# Shaping a nanobody against the helical face of ComFB

The nanobody covered a largely helical surface of competence protein ComFB from Bacillales, where hydrophobic and aromatic side chains lay among glutamates and arginines. All structures and binding outcomes described here were computed, and none was measured.

Target sequence: MTEPILVNVTEEIVHGLVRFLLFGPEYQTFCHCEKCEMEIAAYTLNRLPSNYVSTAEAREEVYNKLNNPIYISLLNKEIIRAIYAVGKSQNHS

Starting nanobody: QLQLVESGGGLVQAGGSMRLSCAASRNIRYLDIGWHRQAPGKQRELVAKINDFGTAYADSVKGRFTISRDNTKNTVYLQMNSLKVEDTAVYYCAAEEYATYTSYWGQGTQVTVSS

Predicted starting complex, target first:
């Protein structure tokens, strides 16, 4: 096996959710730059367990398992906390 | 490598409709993918984007444009209705990988809305 894959599935889901949430009406005044998105993601991820996988099959399996309403609700709460901890409305142009 | 190829652009009268397609060379499930546009003399702006968790639209196109995707065809669509002259621009398909922030861009397709 020479195909190196090491993916944190929690990180993938958090990034996708952050991008979706920041475009919601509640957060339109928050900064949407890449640096702020990465800071929000980092804040969130440091408060969550990781889910590393090493194959494409495991990546899809774990992604599907984590993409459930209970876990997504937990992630949304953590991301909202991160948005307010990191993002500064109007002060970023 | 990810290649993005836009199609569907052209000339349309104001009030008309047009559908853009963006074909990706590989699986789009783990991508934030969508459309940007650049009018002459203006900065490139986000139009719409889609990922597994939802869609987002620029205020200027809400209610008129709809983004969708077909993961089995690795294709993203932009349905543009009630087109206005100010929608005239080069439309670019763009994708970003969730964890790496690696961005990929298509070559663009011209949309021209005549009055």
């Amino acid at each position: 096996m020479t195909e190196p894959i090491l993916v944190n599935v929690t990180e993938e889901i958090v990034h996708g959710l952050v991008r979706f949430l920041l475009f919601g009406p509640e957060y339109q005044t928050f900064c949407h730059c890449e640096k702020c998105e990465m800071e929000i993601a980092a804040y969130t991820l440091n408060r969550l367990p990781s889910n590393y996988v090493s194959t494409a099959e495991a990546r899809e399996e774990v992604y599907n398992k984590l993409n459930n309403p209970i876990y997504i609700s937990l992630l949304n709460k953590e991301i909202i906390r991160a948005i307010y901890a990191v993002g500064k409305s109007q002060n970023h142009s | 490598q990810l290649q993005l190829v836009e199609s569907g652009g052209g000339l349309v009268q104001a009030g008309g409709s047009m559908r853009l397609s963006c074909a990706a060379s590989r699986n789009i499930r783990y991508l934030d993918i969508g459309w940007h546009r650049q009018a002459p003399g203006k900065q490139r702006e986000l139009v719409a984007k889609i990922n597994d968790f939802g869609t987002a639209y620029a205020d200027s196109v809400k209610g008129r444009f709809t983004i969708s995707r077909d993961n089995t065809k690795n294709t993203v669509y932009l349905q543009m209705n009630s087109l206005k002259v100010e929608d005239t621009a080069v439309y670019y398909c763009a994708a970003e990988e969730y964890a790496t922030y690696t961005s990929y861009w298509g070559q663009g397709t011209q949309v021209t809305v005549s009055s």

Residues are numbered sequentially along each chain, and mutations always refer to the binder. Each trial was compared with the working design, initially the starting nanobody, and only improvements were carried forward.

## CDR2 and the hydrophobic patch

F53I was predicted to be severely damaging. The binder's Phe53 had rested against target Ile13, Gly16, Leu17 and Phe20, whereas the variant could not be placed reliably. A shorter, branched side chain probably could not replace the broad ring.

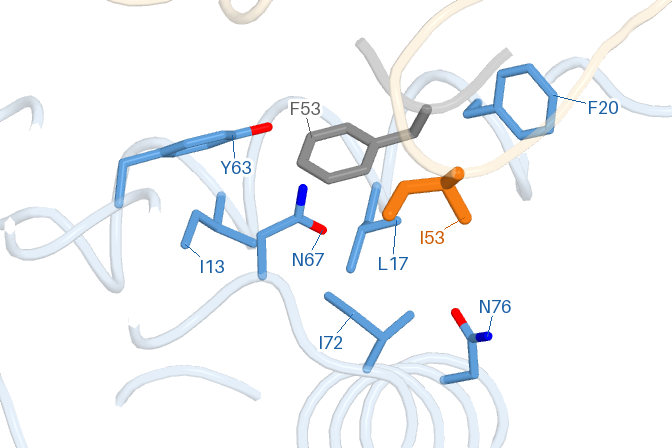
F53I near target Ile13, Leu17 and Phe20, with the old side chain gray, the new one orange and target residues blue. Only one of the repeated predictions is pictured each time, with dashes for its possible hydrogen bonds; the text counts only contacts that most of the models share.

F53Y was predicted to be tolerated, but was not kept. Tyrosine still met target Ile13, Gly16 and Leu17, losing Phe20 and adding a hydrogen bond to Asn67. This suggested that the aromatic ring mattered and the hydroxyl added little.

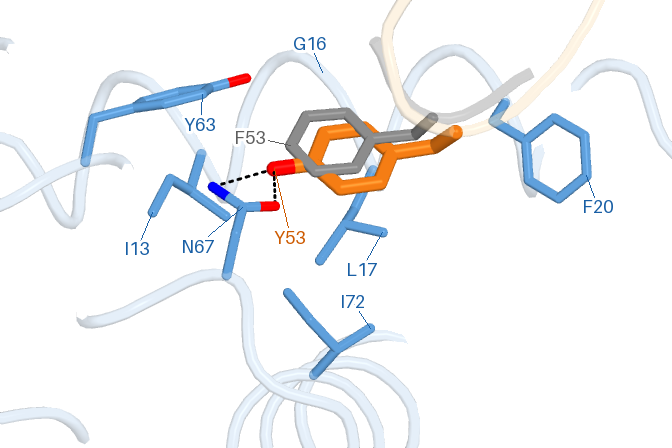
F53Y among target Ile13, Leu17, Phe20 and Asn67.

D52L made the nanobody far less likely to bind, by the model. Its Asp52 had leaned on target Tyr63 and hydrogen-bonded to it. Leucine's side chain cannot make that bond, which may explain why no dependable pose emerged.

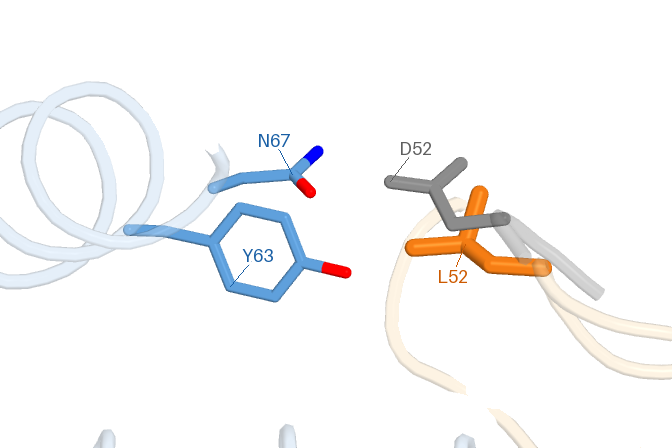
D52L beside target Tyr63 and Asn67.

## CDR3 and its neighboring loops

E97R, in CDR3, left predicted binding about the same and was set aside. The glutamate had only grazed target Arg19, and arginine bonded to it through the backbone, so charge seemed unimportant here. Binder Tyr101 lost its hydrogen bond to target His15.

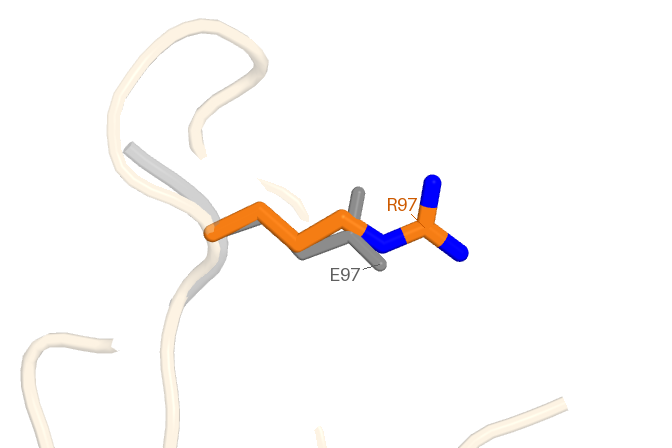
E97R in the binder.

Y30A + G54R + A56V + Y101L was predicted to be very damaging. Binder Tyr30 had contacted target Arg59 and Tyr63, while binder Tyr101 had spanned target His15, Arg19, Glu34 and Met38. Both rings were removed as two small CDR2 residues near target Phe20 and Phe23 grew. Without a reliable pose, the cause remained open.

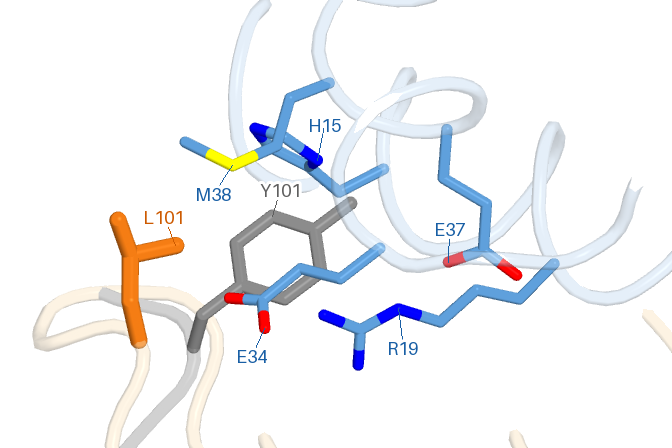
Y101L laid onto the earlier pose, near target His15, Arg19 and Glu34.

The model also rated R29N + N51L + Y98F + Y101R far less likely to bind. The mutations removed side chains that had formed polar links: binder Arg29 to target Glu60 and Asn64, binder Asn51 to the target's Gly16 backbone, and binder Tyr101 to target His15. The resulting complex was too uncertain to show which loss mattered.

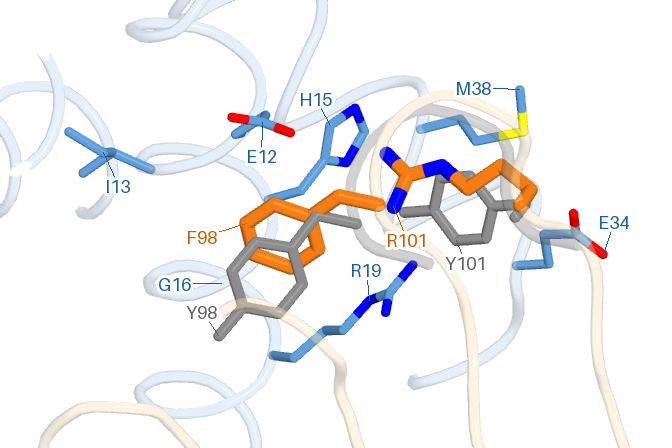
Y98F + Y101R laid onto the earlier pose, near target Glu12, Arg19 and Glu34.

R29G + T55I + Y98L + Y101H was predicted to be damaging. Binder Thr55 had scarcely reached target Phe20, but the set also removed the salt bridge to target Glu60 and replaced both target-facing CDR3 tyrosines. No trustworthy pose resulted, and the starting nanobody remained the working design.

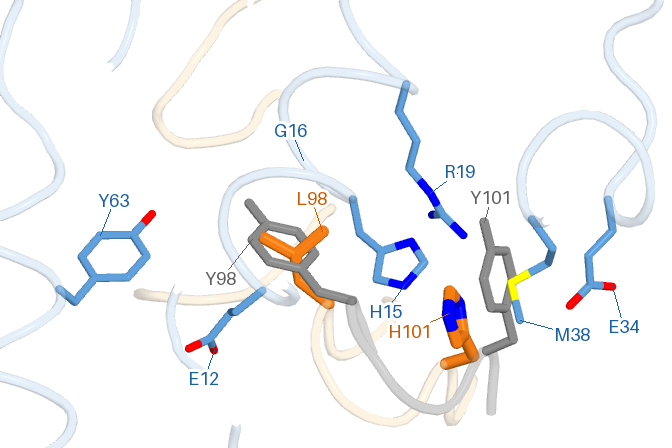
Y98L + Y101H near target Glu12, His15 and Glu34.

Y98I alone was tolerated in the prediction, though not retained. The tyrosine had lain against target Glu12 and Gly16, with a backbone hydrogen bond to Arg19, whereas isoleucine touched His15. Binder Glu97 gained a salt bridge to target Arg59, so nearby adjustments may have compensated.

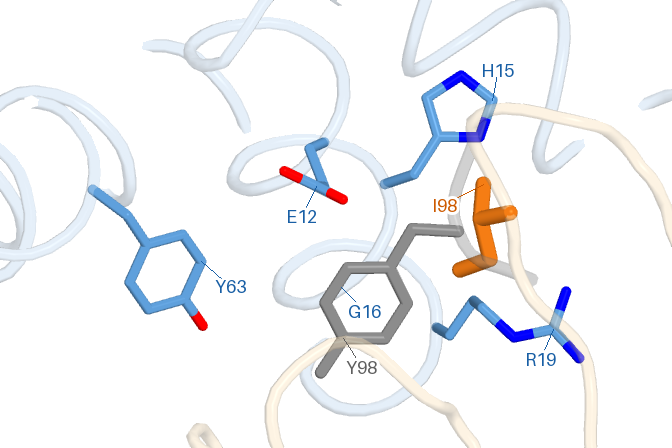
Y98I beside target Glu12, His15 and Gly16.

Y30R + Y98F + T100S + Y101R was predicted to be advantageous and became the working design. Binder Arg30 preserved the packing against target Arg59 and Tyr63 and added a salt bridge to Glu60. Binder Arg101 gave up target His15 and Met38 but formed salt bridges with Glu34 and Glu37. The binder's Phe98 kept the tyrosine's contacts, and its Ser100, like the threonine, made no steady contact.

Pairing with glutamates plausibly outweighed repulsion from target Arg19 and Arg59, although no mutation was isolated. Y98F + Y101R had also appeared in a damaging set, so the accompanying mutations mattered.

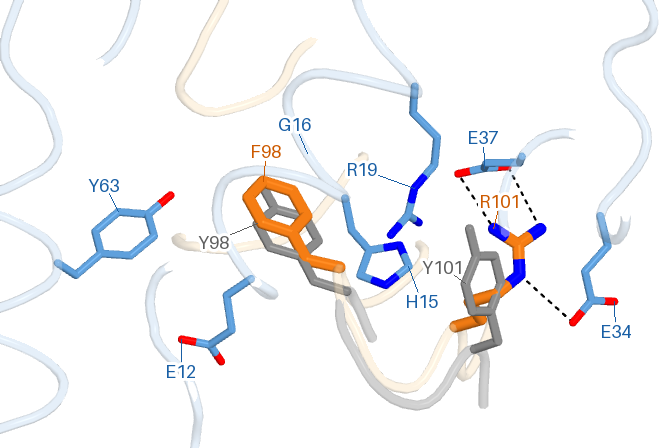
Y98F + Y101R with target Glu12, Arg19, Glu34 and Glu37.

## Along the target helix from Glu12 to Phe20

With G54L, the nanobody was far more likely to bind, by the model, and the mutation was kept. Glycine had only brushed target Phe20, while leucine nestled against both Leu17 and Phe20, probably burying more hydrophobic surface. Binder Asp32 and Lys49 also gained contact with target Phe20, as binder Leu46 and Lys49 left target Phe23.

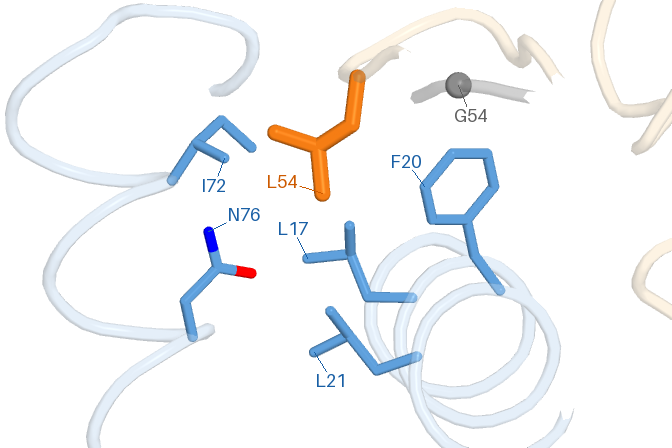
G54L near target Leu17, Phe20 and Leu21.

A99Y was predicted to be advantageous and joined the working design. Alanine had made no lasting contact in the preceding complex, but tyrosine reached target Glu12 and His15. Its ring apparently extended CDR3's coverage of the helix.

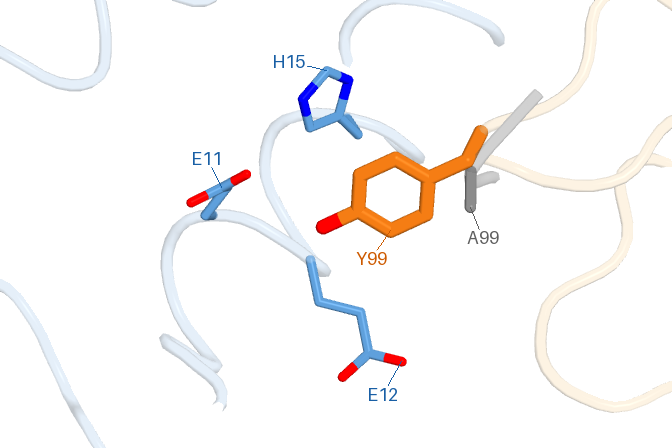
A99Y beside target Glu11, Glu12 and His15.

E97R, tried in this new background, was again predicted to be tolerated and was not adopted. This time the backbone hydrogen bond to target Arg19 gave way to a marginal contact, suggesting that the bond was dispensable.

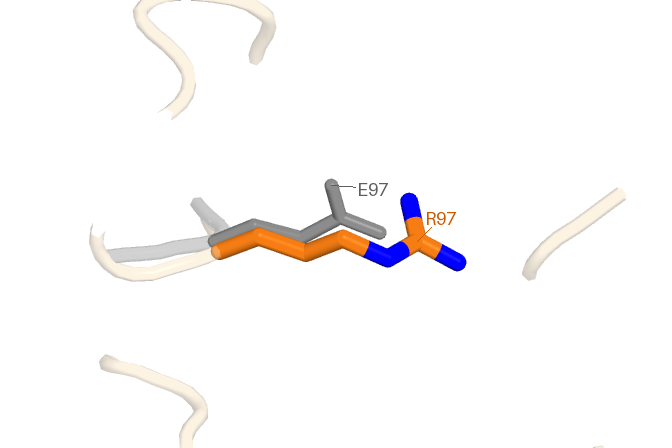
E97R in the binder's CDR3.

## The charged rim and the central patch

R30K + N51T + F98I + Y99R was strongly damaging in the prediction. Binder Lys30 kept the salt bridges that arginine by then made with target Glu12 and Glu60, and binder Thr51 and Ile98 still touched target Phe20 and Gly16, respectively. Binder Arg99, however, lost the tyrosine's packing and sat near target Arg59. That repulsion may have contributed, along with lost backbone bonds to target Arg19.

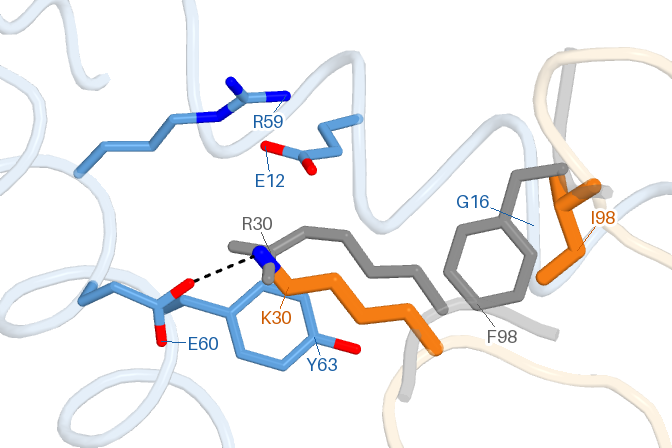
R30K + F98I with target Glu12, Gly16, Glu60 and Tyr63.

By the model, D32T + N51D + L54N + E96N was less likely to bind. Binder positions 32, 51 and 54 all stayed against target Phe20, but the polar Asn54 lost target Leu17. Binder Asn96 gave up the salt bridge to target Arg19. Either loss could have been costly.

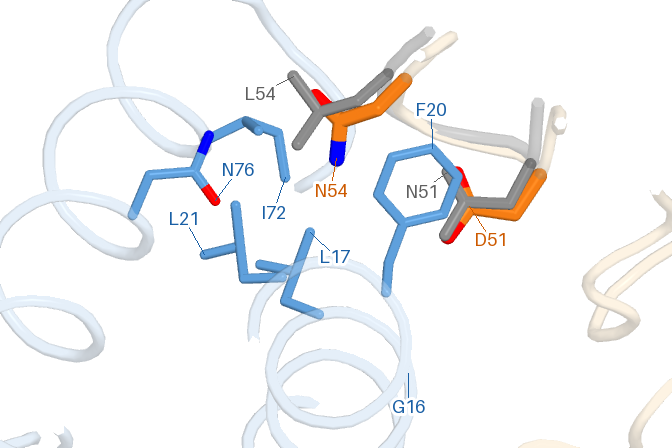
N51D + L54N near target Gly16, Leu17 and Phe20.

Severe damage was predicted for R30K + I50Y + D52L + S100Y. Binder Leu52 traded hydrogen bonds with target Tyr63 and Asn67 for packing against Leu17 and Ile72. Binder Lys30 lost target Glu12 and Arg59, binder Tyr100 lost the backbone bond to target Arg19, and binder Tyr50 stayed peripheral. The result echoed D52L alone without proving it responsible.

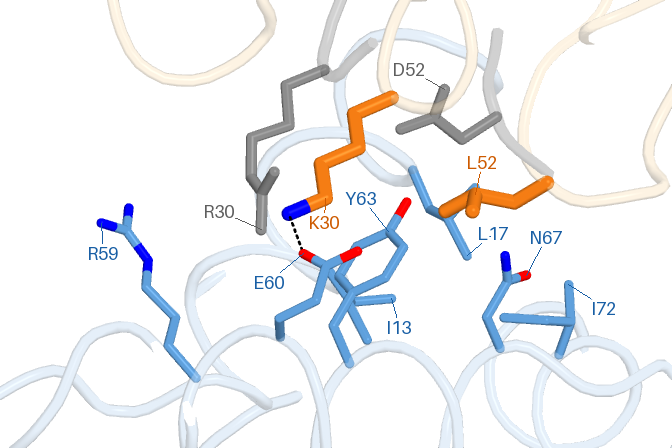
R30K + D52L among target Leu17, Glu60, Tyr63 and Ile72.

E96S left the nanobody about as likely to bind, by the model, and was not kept. Serine forfeited the salt bridge to target Arg19 at no evident cost. By inference, the damage in the set containing E96N more probably arose from its other mutations.

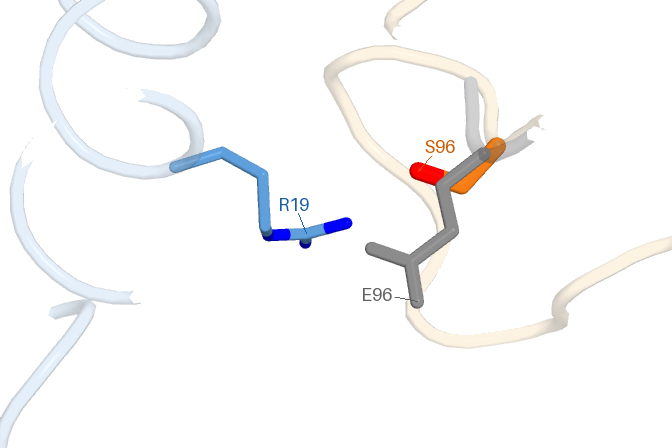
E96S beside target Arg19.

R30I + F53W + E97W + F98H was predicted to be highly damaging. Binder Trp53 still occupied the hydrophobic patch, and binder His98 still met target Gly16. Neither Ile30 nor Trp97 of the binder held a steady contact, and its Asp52 lost the backbone bond to target Asn67. Losing the salt bridges to target Glu12 and Glu60 was one plausible cause.

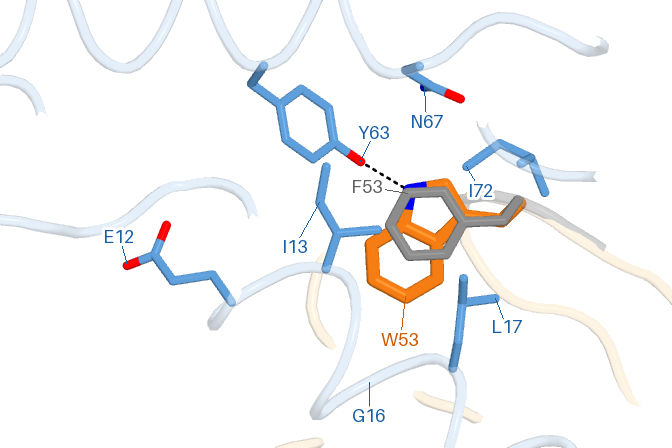
F53W among target Ile13, Leu17, Tyr63 and Ile72.

## The whole interface

The best design carried Y30R + G54L + Y98F + A99Y + T100S + Y101R. It was far more likely to bind than the starting nanobody, by the model, and its interface was predicted with confidence.

Final nanobody: QLQLVESGGGLVQAGGSMRLSCAASRNIRRLDIGWHRQAPGKQRELVAKINDFLTAYADSVKGRFTISRDNTKNTVYLQMNSLKVEDTAVYYCAAEEFYSRTSYWGQGTQVTVSS

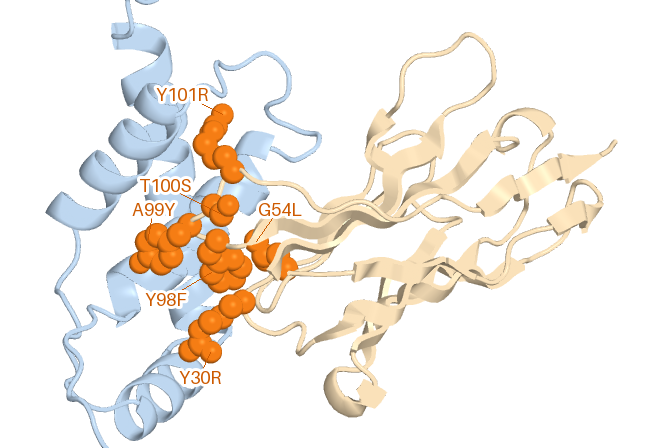
The final complex, with the target pale blue, the binder pale orange and the mutated side chains as orange spheres.

The predictions favored a CDR2 with phenylalanine or tyrosine at binder position 53 and leucine at 54, covering target Ile13, Leu17 and Phe20. Beside these, they favored binder Asp52 hydrogen-bonding to target Tyr63 and, in CDR3, Tyr99 resting on target Glu12 and His15. Arginines at binder positions 30 and 101 appeared to suit the target's glutamates, though that evidence came only from combined mutations.

Binder positions 96, 97 and 98 each tolerated the single mutation tried there. The predictions argued against isoleucine at 53 and leucine at 52 and, less directly, against a polar side chain at 54, a positive charge at 99, or removing the binder's Arg29.